# Substitutions in a Two-Helix Minibinder Against a Pyridoxamine 5'-Phosphate Oxidase Family Protein

The target was a pyridoxamine 5'-phosphate oxidase family protein from *Nigerium*, possibly one domain of it; many members of this family bind flavin.

Target sequence: MTGYFEPIESTECLRLLHTVDVGRIGWVAEAGMELFPVNLAADDGSLFLKVSKDSKLAELARGKPVVVEADDIDPQTATGWSVVARGRATRHERALPPTLPRPWAPGERELLIRVDVTAVSGRAISADEPRP

The site combined a helical stretch (T11 to T19) with strand residues (D72 to D74 and A78 to W81) and nearby loops. It offered acidic side chains (E12, D21, D44, D72, D74), one prominent base (R15) and nonpolar surface at I8, L16 and W81.

The binder was a 66-residue minibinder.

Starting design: SHKIFMAIIRPRFTIYSRFLNEALNAPDRGSAAGKKEIKTLRSKLATARRKLKRFLKPLAADLARQ

Predicted structure:
């Protein structure tokens, strides 16, 4: 069956989020829905963004419900996945988690945003049914 | 976790490994184009290996429960 789609179990969704470095974050701002591409780092049940204090993304520091999407789609192998994580974004003011590389430490004009994930779902794409 | 590994991660290794083997045995493997293809396929396998390692790393919450 071409284009086999399968829901992804939530623990696997979290594991997949650890395999990517970019995604998209959405939230409701005063002027309407916002959606931005972001550099992204997963650490267990949290997602981290490093953002400029001058960007629209800086408003996430005040605490916002957010949605984050990440994917990895490979046409050459006809395989892929997409994961949506929902949670609350706040400014991370504690020490940088040791699982994150040192360049994730925010500079003077940057903020580190943490998303505490409360729900996650995903879909997988496969060219054929897996065989034993 | 086993089913998604089988459906996505393992097929990428299998397919790109086959492509690399074919490129290494191609008559044009020594040409500029053949060398570029081999380099590209090696990079794709290295990327797949790195993503597999990140996928398999235990989550801290799982370790705390054991």
């Amino acid at each position: 069956m071409t284009g086999y789609f399968e829901p992804i179990e939530s623990t696997e969704c979290l594991r997949l989020l650890h395999t990517v470095d970019v995604g998209r974050i959405g939230w409701v701002a005063e002027a309407g829905m916002e959606l931005f591409p972001v550099n992204l780092a997963a650490d267990d049940g949290s997602l981290f963004l490093k953002v400029s204090k001058d960007s629209k993304l800086a408003e996430l520091a005040r605490g916002k419900p957010v949605v984050v999407e990440a994917d990895d789609i490979d046409p050459q192998t006809a395989t892929g996945w997409s994961v949506v994580a929902r949670g609350r974004a706040t400014r991370h003011e504690r020490a940088l988690p040791p699982t994150l590389p040192r360049p994730w430490a925010p500079g003077e004009r940057e903020l580190l945003i943490r998303v505490d994930v409360t729900a996650v779902s995903g879909r997988a794409i496969s060219a054929d049914e897996p065989r034993p | 976790s086993h089913k998604i590994f089988m459906a996505i991660i393992r097929p990428r290794f299998t397919i790109y490994s086959r492509f690399l083997n074919e490129a290494l045995n191609a008559p044009d493997r020594g040409s500029a184009a053949g060398k570029k293809e081999i380099k590209t396929l090696r990079s794709k396998l290295a990327t797949a290996r790195r993503k597999l390692k990140r996928f398999l790393k235990p989550l801290a919450a799982d370790l705390a429960r054991q």

In the starting model, helix 1 of the binder placed I4 and I8 on nonpolar target surface, while R12 and Y16 bonded to the strands. On helix 2, K51 and R54 paired with D72 and D21, F55 packed among R15, L16 and T19, and D62 paired with R15. All structures were modelled, and each verdict on whether binding rose, fell or held steady was likewise a calculation, not a measurement.

## 1. F5R

The mutant carried the substitution F5->R on helix 1 of the binder. Predicted affinity decreased greatly. F5 had only grazed the target's E12, and with R5 the model gave no trustworthy placement of the binder, so no new contacts can be read. An arginine could in principle attract E12, but the charge probably suited the largely nonpolar surroundings poorly. The starting design remained the best design so far.

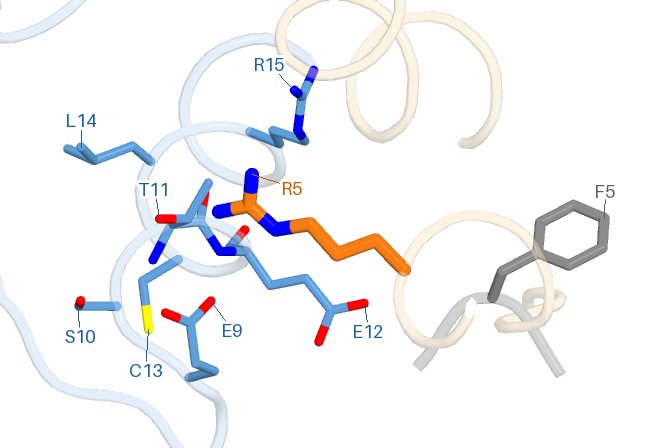
Close-up of F5R laid onto the earlier design's pose, with the old side chain in gray, the new one in orange and target residues E9 to R15 in blue. These views use one predicted model apiece and draw its polar contacts as dashes; the text counts only contacts that most of the models share.

## 2. R54E

R54->E reversed a charge on helix 2 and was predicted to be harmful. R54 had bonded to the backbone of the target's H18 and V20, packed on H18 and T19, and paired with D21. E54 kept no lasting contact; the binder shifted, and contacts from K51, F55 and K57 disappeared. Repulsion between the new acid and D21 is a likely reason. The starting design was kept.

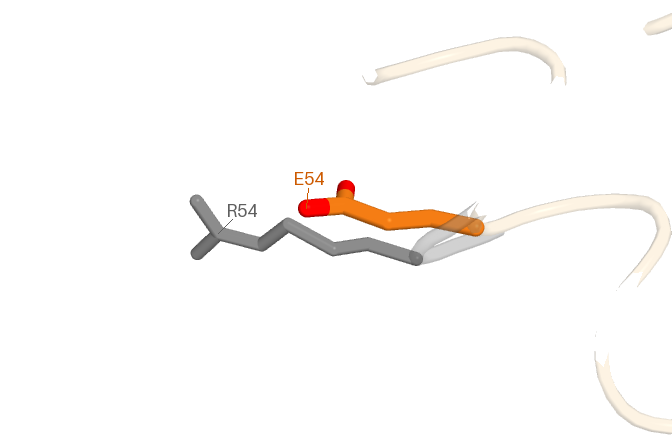
Close-up of R54E, with the old binder laid onto the new pose and no target residue near enough to be drawn.

## 3. P58A

Proline 58, on helix 2, was replaced by alanine: P58->A. Computed binding stayed about level. P58 had only brushed the target's R15, whereas A58 packed on R15 and H18. The binder's R65 also gained a salt bridge with D44, while K57 lost its backbone hydrogen bond to R15. These gains and losses may have offset one another. The starting design was still the best design so far.

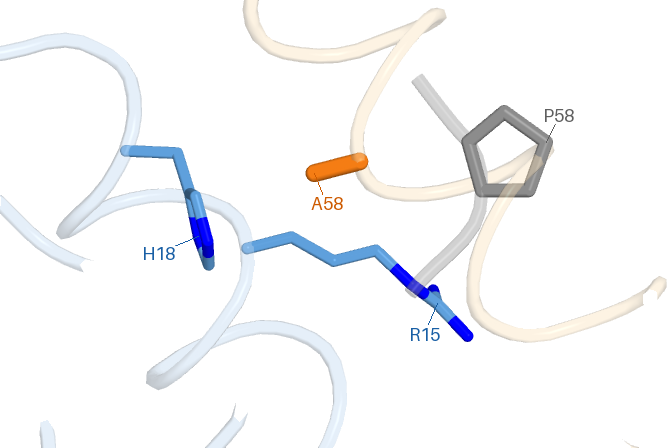
Close-up of P58A, with the target's R15 and H18 drawn.

## 4. R10G

The substitution R10->G, on helix 1, sharply lowered predicted affinity. R10 had made no lasting contact with the target, and the G10 mutant could not be placed reliably. Interface contacts therefore do not explain the loss. Glycine is flexible and tends to weaken helices, so the damage may have been to the binder's own fold. The starting design was retained.

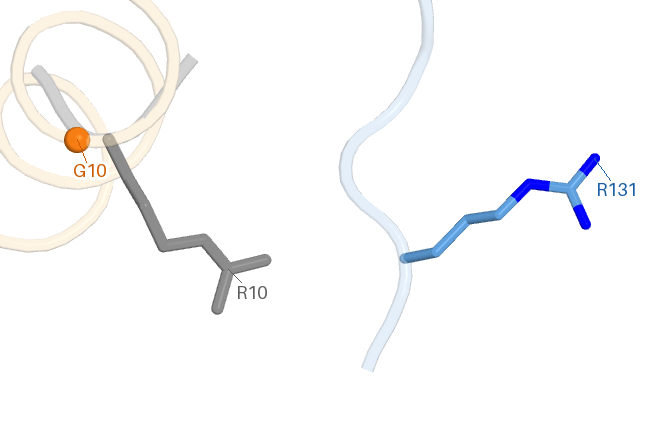
Close-up of R10G laid onto the earlier design's pose, with the target's R131 drawn.

## 5. Y16S

In this mutant the substitution was Y16->S, on helix 1. It was predicted to be severely harmful. Y16 had hydrogen-bonded to the target's D74 and Q76 and packed on D74, Q76 and T77. No dependable pose was found for the serine version. Serine keeps a hydroxyl but lacks the aromatic ring, so lost packing probably contributed. The starting design stayed in place.

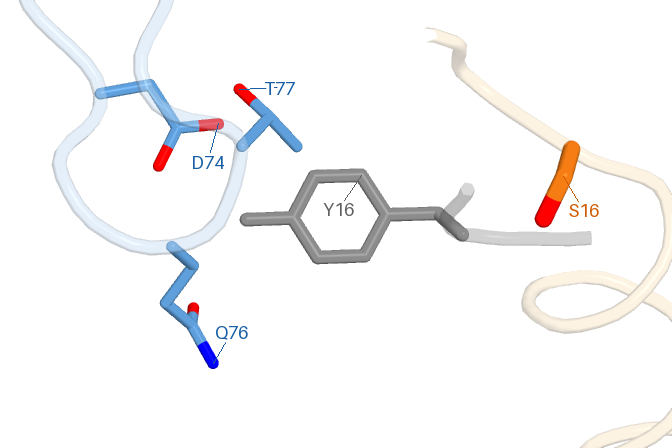
Close-up of Y16S laid onto the earlier design's pose, with the target's D74, Q76 and T77 drawn.

## 6. P11K

P11->K put a long, charged side chain on helix 1, and predicted affinity increased. P11 had scarcely met the target's T79. K11 hydrogen-bonded to the backbone of T77 and packed on T79. Elsewhere, I4 and F5 gained backbone hydrogen bonds to E12 and I8 reached G80, although K57 lost its bond to R15. The lysine's length and polarity plausibly suit this strand edge. P11K became the best design so far, and the following mutants were built on it.

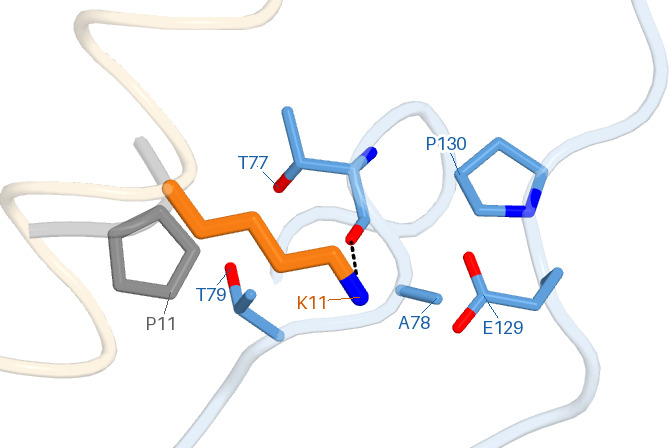
Close-up of P11K, with the target's T77, A78, T79, E129 and P130 drawn.

## 7. L59F

With L59->F, on helix 2, computed binding was essentially unchanged. In the P11K design, L59 packed on the target's R15 and H18; F59 kept both and added L14. Both side chains are large and nonpolar, which may be why the exchange was tolerated, but the extra contact brought no predicted benefit. P11K remained the best design so far.

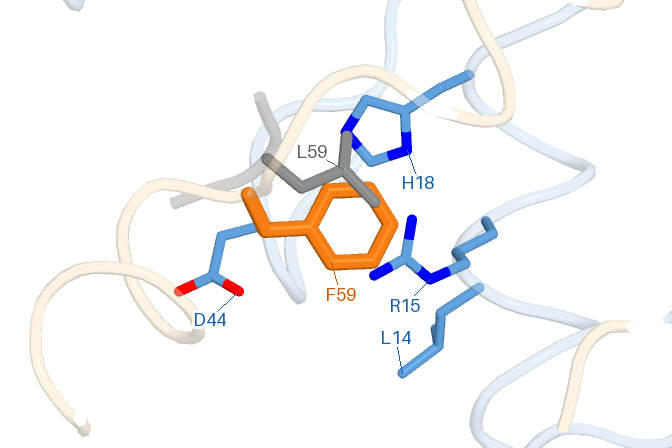
Close-up of L59F, with the target's L14, R15, H18 and D44 drawn.

## 8. G30K

The loop substitution G30->K was predicted to be harmless. Neither G30 nor K30 held any lasting contact with the target. Elsewhere, H2 packed on R15 and K57 regained its backbone hydrogen bond to R15, yet predicted affinity did not move noticeably. The position probably lies too far from the site for its charge to matter much. P11K was kept.

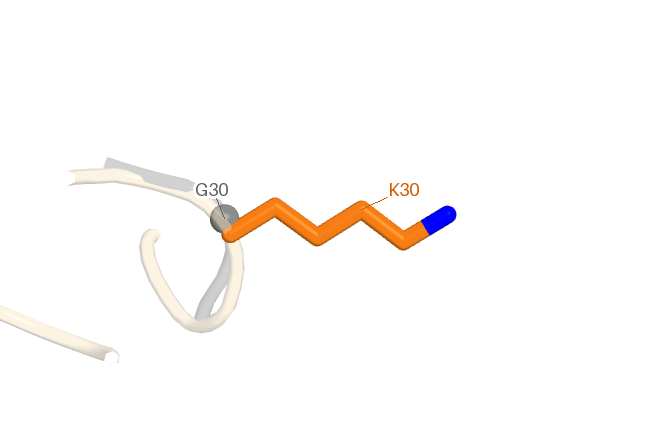
Close-up of G30K, with no target residue near enough to be drawn.

## 9. F55Q

F55->Q changed an aromatic residue of helix 2 to a polar one, and computed binding went down steeply. F55 had packed on the target's E12, R15, L16 and T19; Q55 held none of these. R54 also lost its bonds to the backbone of H18 and V20, and I8 left T79. Glutamine's polar side chain was probably a poor substitute for the ring's nonpolar surface. P11K stayed the best design so far.

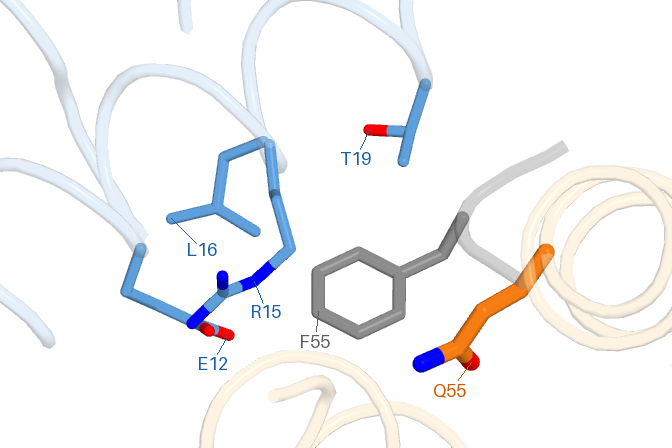
Close-up of F55Q, with the target's E12, R15, L16 and T19 drawn.

## 10. K3A

Shortening a side chain near the start of helix 1, K3->A left predicted affinity about the same. Both K3 and A3 only skimmed the target's E12, and H2 gained packing on R15. Although lysine and E12 carry opposite charges, no salt bridge had formed between them, so there was probably little to lose. P11K was retained.

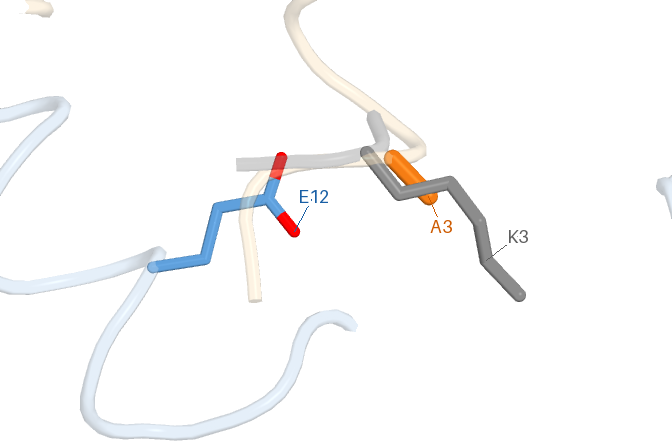
Close-up of K3A, with the target's E12 drawn.

## 11. F5L

The substitution F5->L was predicted to be strongly harmful. In the P11K design, F5 made a backbone hydrogen bond to the target's E12 and packed on L16. L5 still packed on L16, and on E12, but that hydrogen bond was gone. Neighbouring I4 swapped its contacts with I8 and E12 for the target's Y4. Leucine is nonpolar too, so the missing aromatic ring may be what mattered. P11K stayed in place.

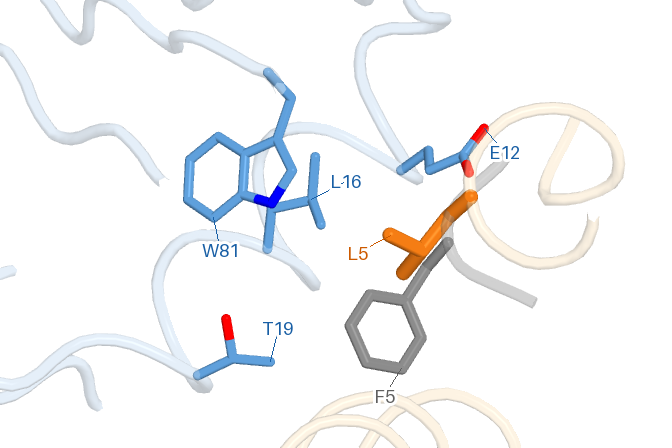
Close-up of F5L, with the target's E12, L16, T19 and W81 drawn.

## 12. H2N

For H2->N, in the binder's first loop, computed binding held steady. H2 had touched the target's E12 only lightly, and N2 did the same. Both residues are polar, and with so slight a contact the exchange probably had little to disturb. The best design so far was still P11K.

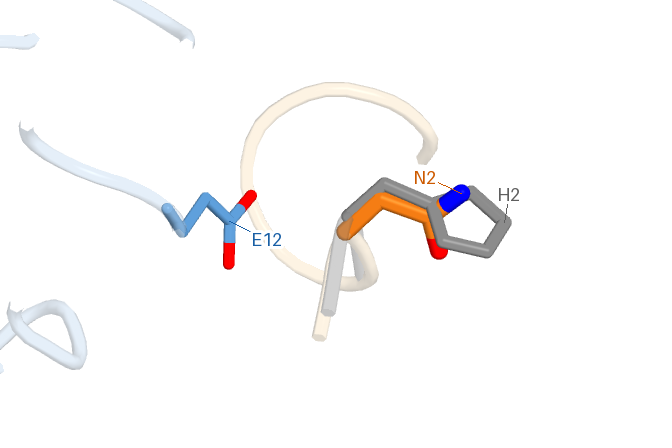
Close-up of H2N, with the target's E12 drawn.

## 13. K3H

K3->H, on helix 1, made no clear difference to predicted affinity. H3 packed on the target's E12, which K3 had hardly met, but I4 lost its own packing there. One contact may simply have replaced another. P11K was carried forward again.

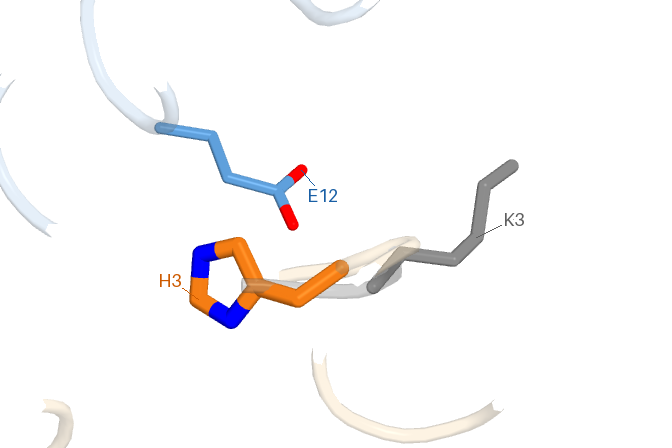
Close-up of K3H, with the target's E12 drawn.

## 14. F13I

F13->I, on helix 1, lowered predicted affinity. Neither residue had a lasting contact with the target, and the model even gained two bonds: R54 to the backbone of T19, and K57 through its own backbone to R15. The contacts do not account for the decline. Losing an aromatic ring may have weakened packing within the binder. P11K was not replaced.

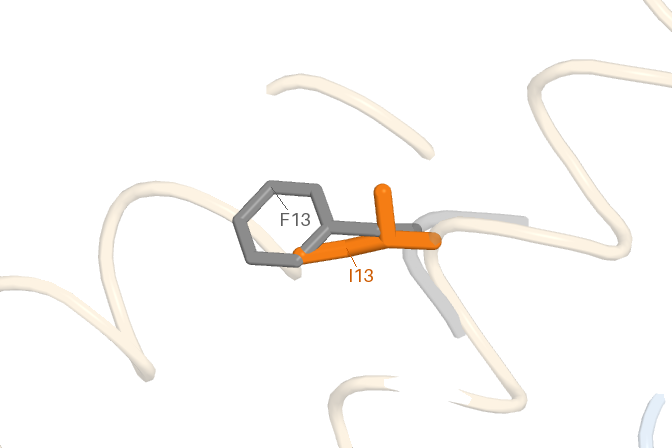
Close-up of F13I, with no target residue near enough to be drawn.

## 15. F55L

F55->L returned to helix 2 with a nonpolar replacement, and was predicted to be harmful, though less severely than F55Q. L55 still packed on the target's R15 and T19 but lost E12 and L16. Leucine probably preserved some of the nonpolar contact without the reach of the aromatic ring. P11K remained the best design so far.

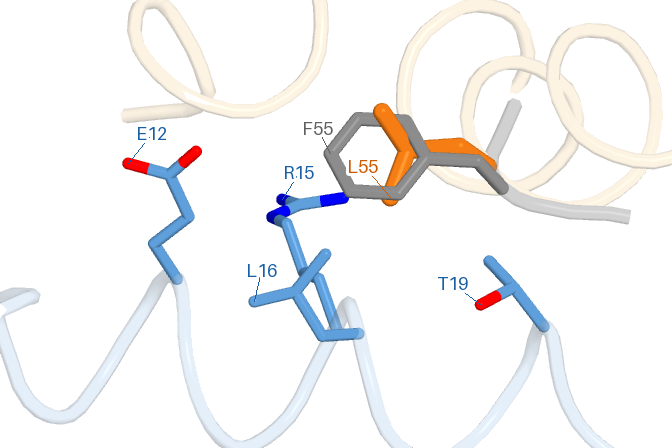
Close-up of F55L, with the target's E12, R15, L16 and T19 drawn.

## 16. H2R

H2->R added a firm positive charge in the first loop, with almost no effect on computed binding. R2 touched the target's E12 as faintly as H2 had, and formed no salt bridge. K57 regained its backbone hydrogen bond to R15. Opposite charge alone was apparently not enough to create a useful contact here. P11K was kept.

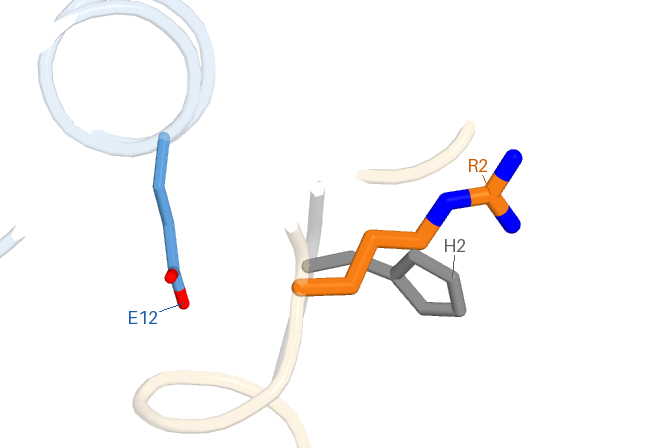
Close-up of H2R, with the target's E12 drawn.

## 17. L56A

The helix 2 substitution L56->A caused a large drop in predicted affinity. Position 56 had no lasting target contact before or after. The pose nevertheless moved: F5 lost its backbone bond to E12, I8 left T79, and R54 lost its bond to the backbone of H18. Alanine is much smaller than leucine, so the binder's internal packing may have suffered. P11K stayed the best design so far.

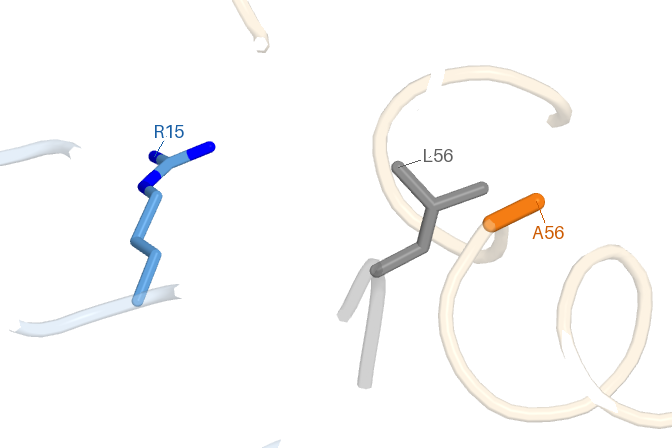
Close-up of L56A, with the target's R15 drawn.

## 18. A60N

A60->N, on helix 2, was predicted to be harmless. A60 and N60 both met the target's D44 only in passing. The larger polar side chain found no firm partner, which fits the lack of change. P11K was retained.

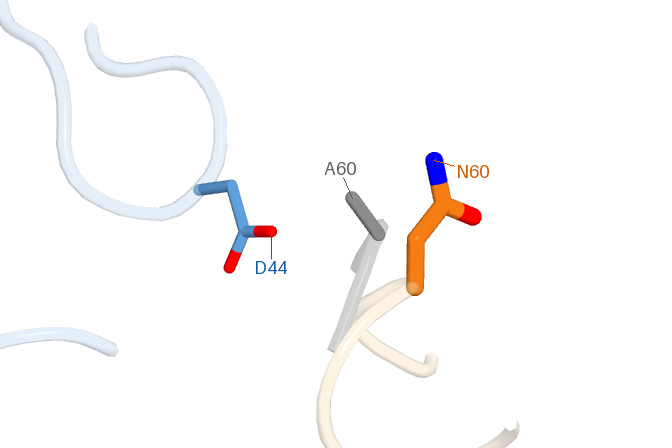
Close-up of A60N, with the target's D44 drawn.

## 19. P58A

P58->A was tested again, now alongside K11, and predicted affinity increased. P58 had no lasting contact in the P11K design; A58 packed on the target's R15 and H18. R65 gained a salt bridge with D44 and S1 a backbone bond to R15, while R12 lost its salt bridge with D74. Similar local gains had brought no clear benefit in the starting design, so the effect may depend on context. The P11K/P58A design became the best design so far.

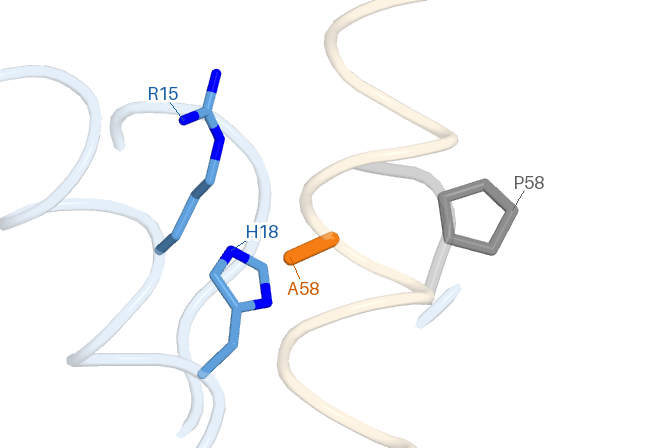
Close-up of P58A, with the old binder laid onto the new pose and the target's R15 and H18 drawn.

## The final design and what the target favors

The overall best design was P11K/P58A, with predicted affinity far above that of the starting design.

Final sequence: SHKIFMAIIRKRFTIYSRFLNEALNAPDRGSAAGKKEIKTLRSKLATARRKLKRFLKALAADLARQ

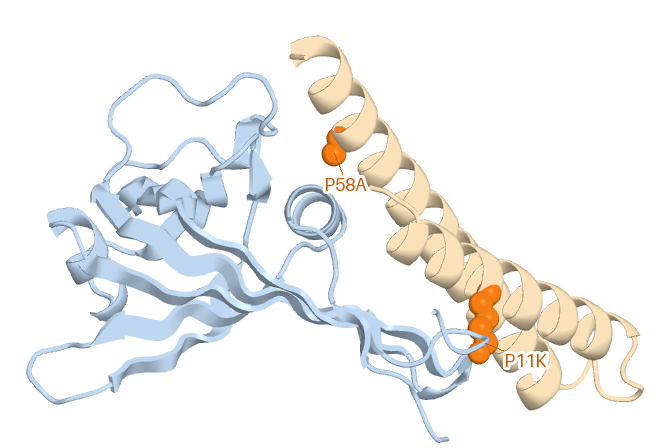
The whole final complex, with the target in pale blue, the binder in pale orange and the side chains that differ from the start as orange spheres.

The predictions favor aromatic residues at binder positions 5 and 55, beside the target's E12, L16 and T19. Arginine and leucine both failed to replace F5 in the models, and leucine was less damaging than glutamine at 55. Tyrosine is favored at 16, where it both bonds and packs around D74, Q76 and T77, although only serine was tried instead.

Basic side chains suit the acidic patches when they reach a partner. R54 pairs with D21, and R12 and K51 pair with D72, though the last two were never varied. K11 bonds to the backbone of T77 and, in the final model, also pairs with D128. Positive charge is no general remedy: it was harmful at 5 and made little difference at 2. An acid at 54 is best avoided.

A small alanine at 58 is favored alongside K11, but its benefit was not clear without it. Nonpolar I4, I8 and I15 fill out the modelled interface, untested. Positions 2, 3, 30, 59 and 60 tolerated the changes tried. R10, F13 and L56 deserve caution despite having no lasting target contacts: glycine, isoleucine and alanine there, respectively, all lowered predicted affinity, perhaps by disturbing the binder itself.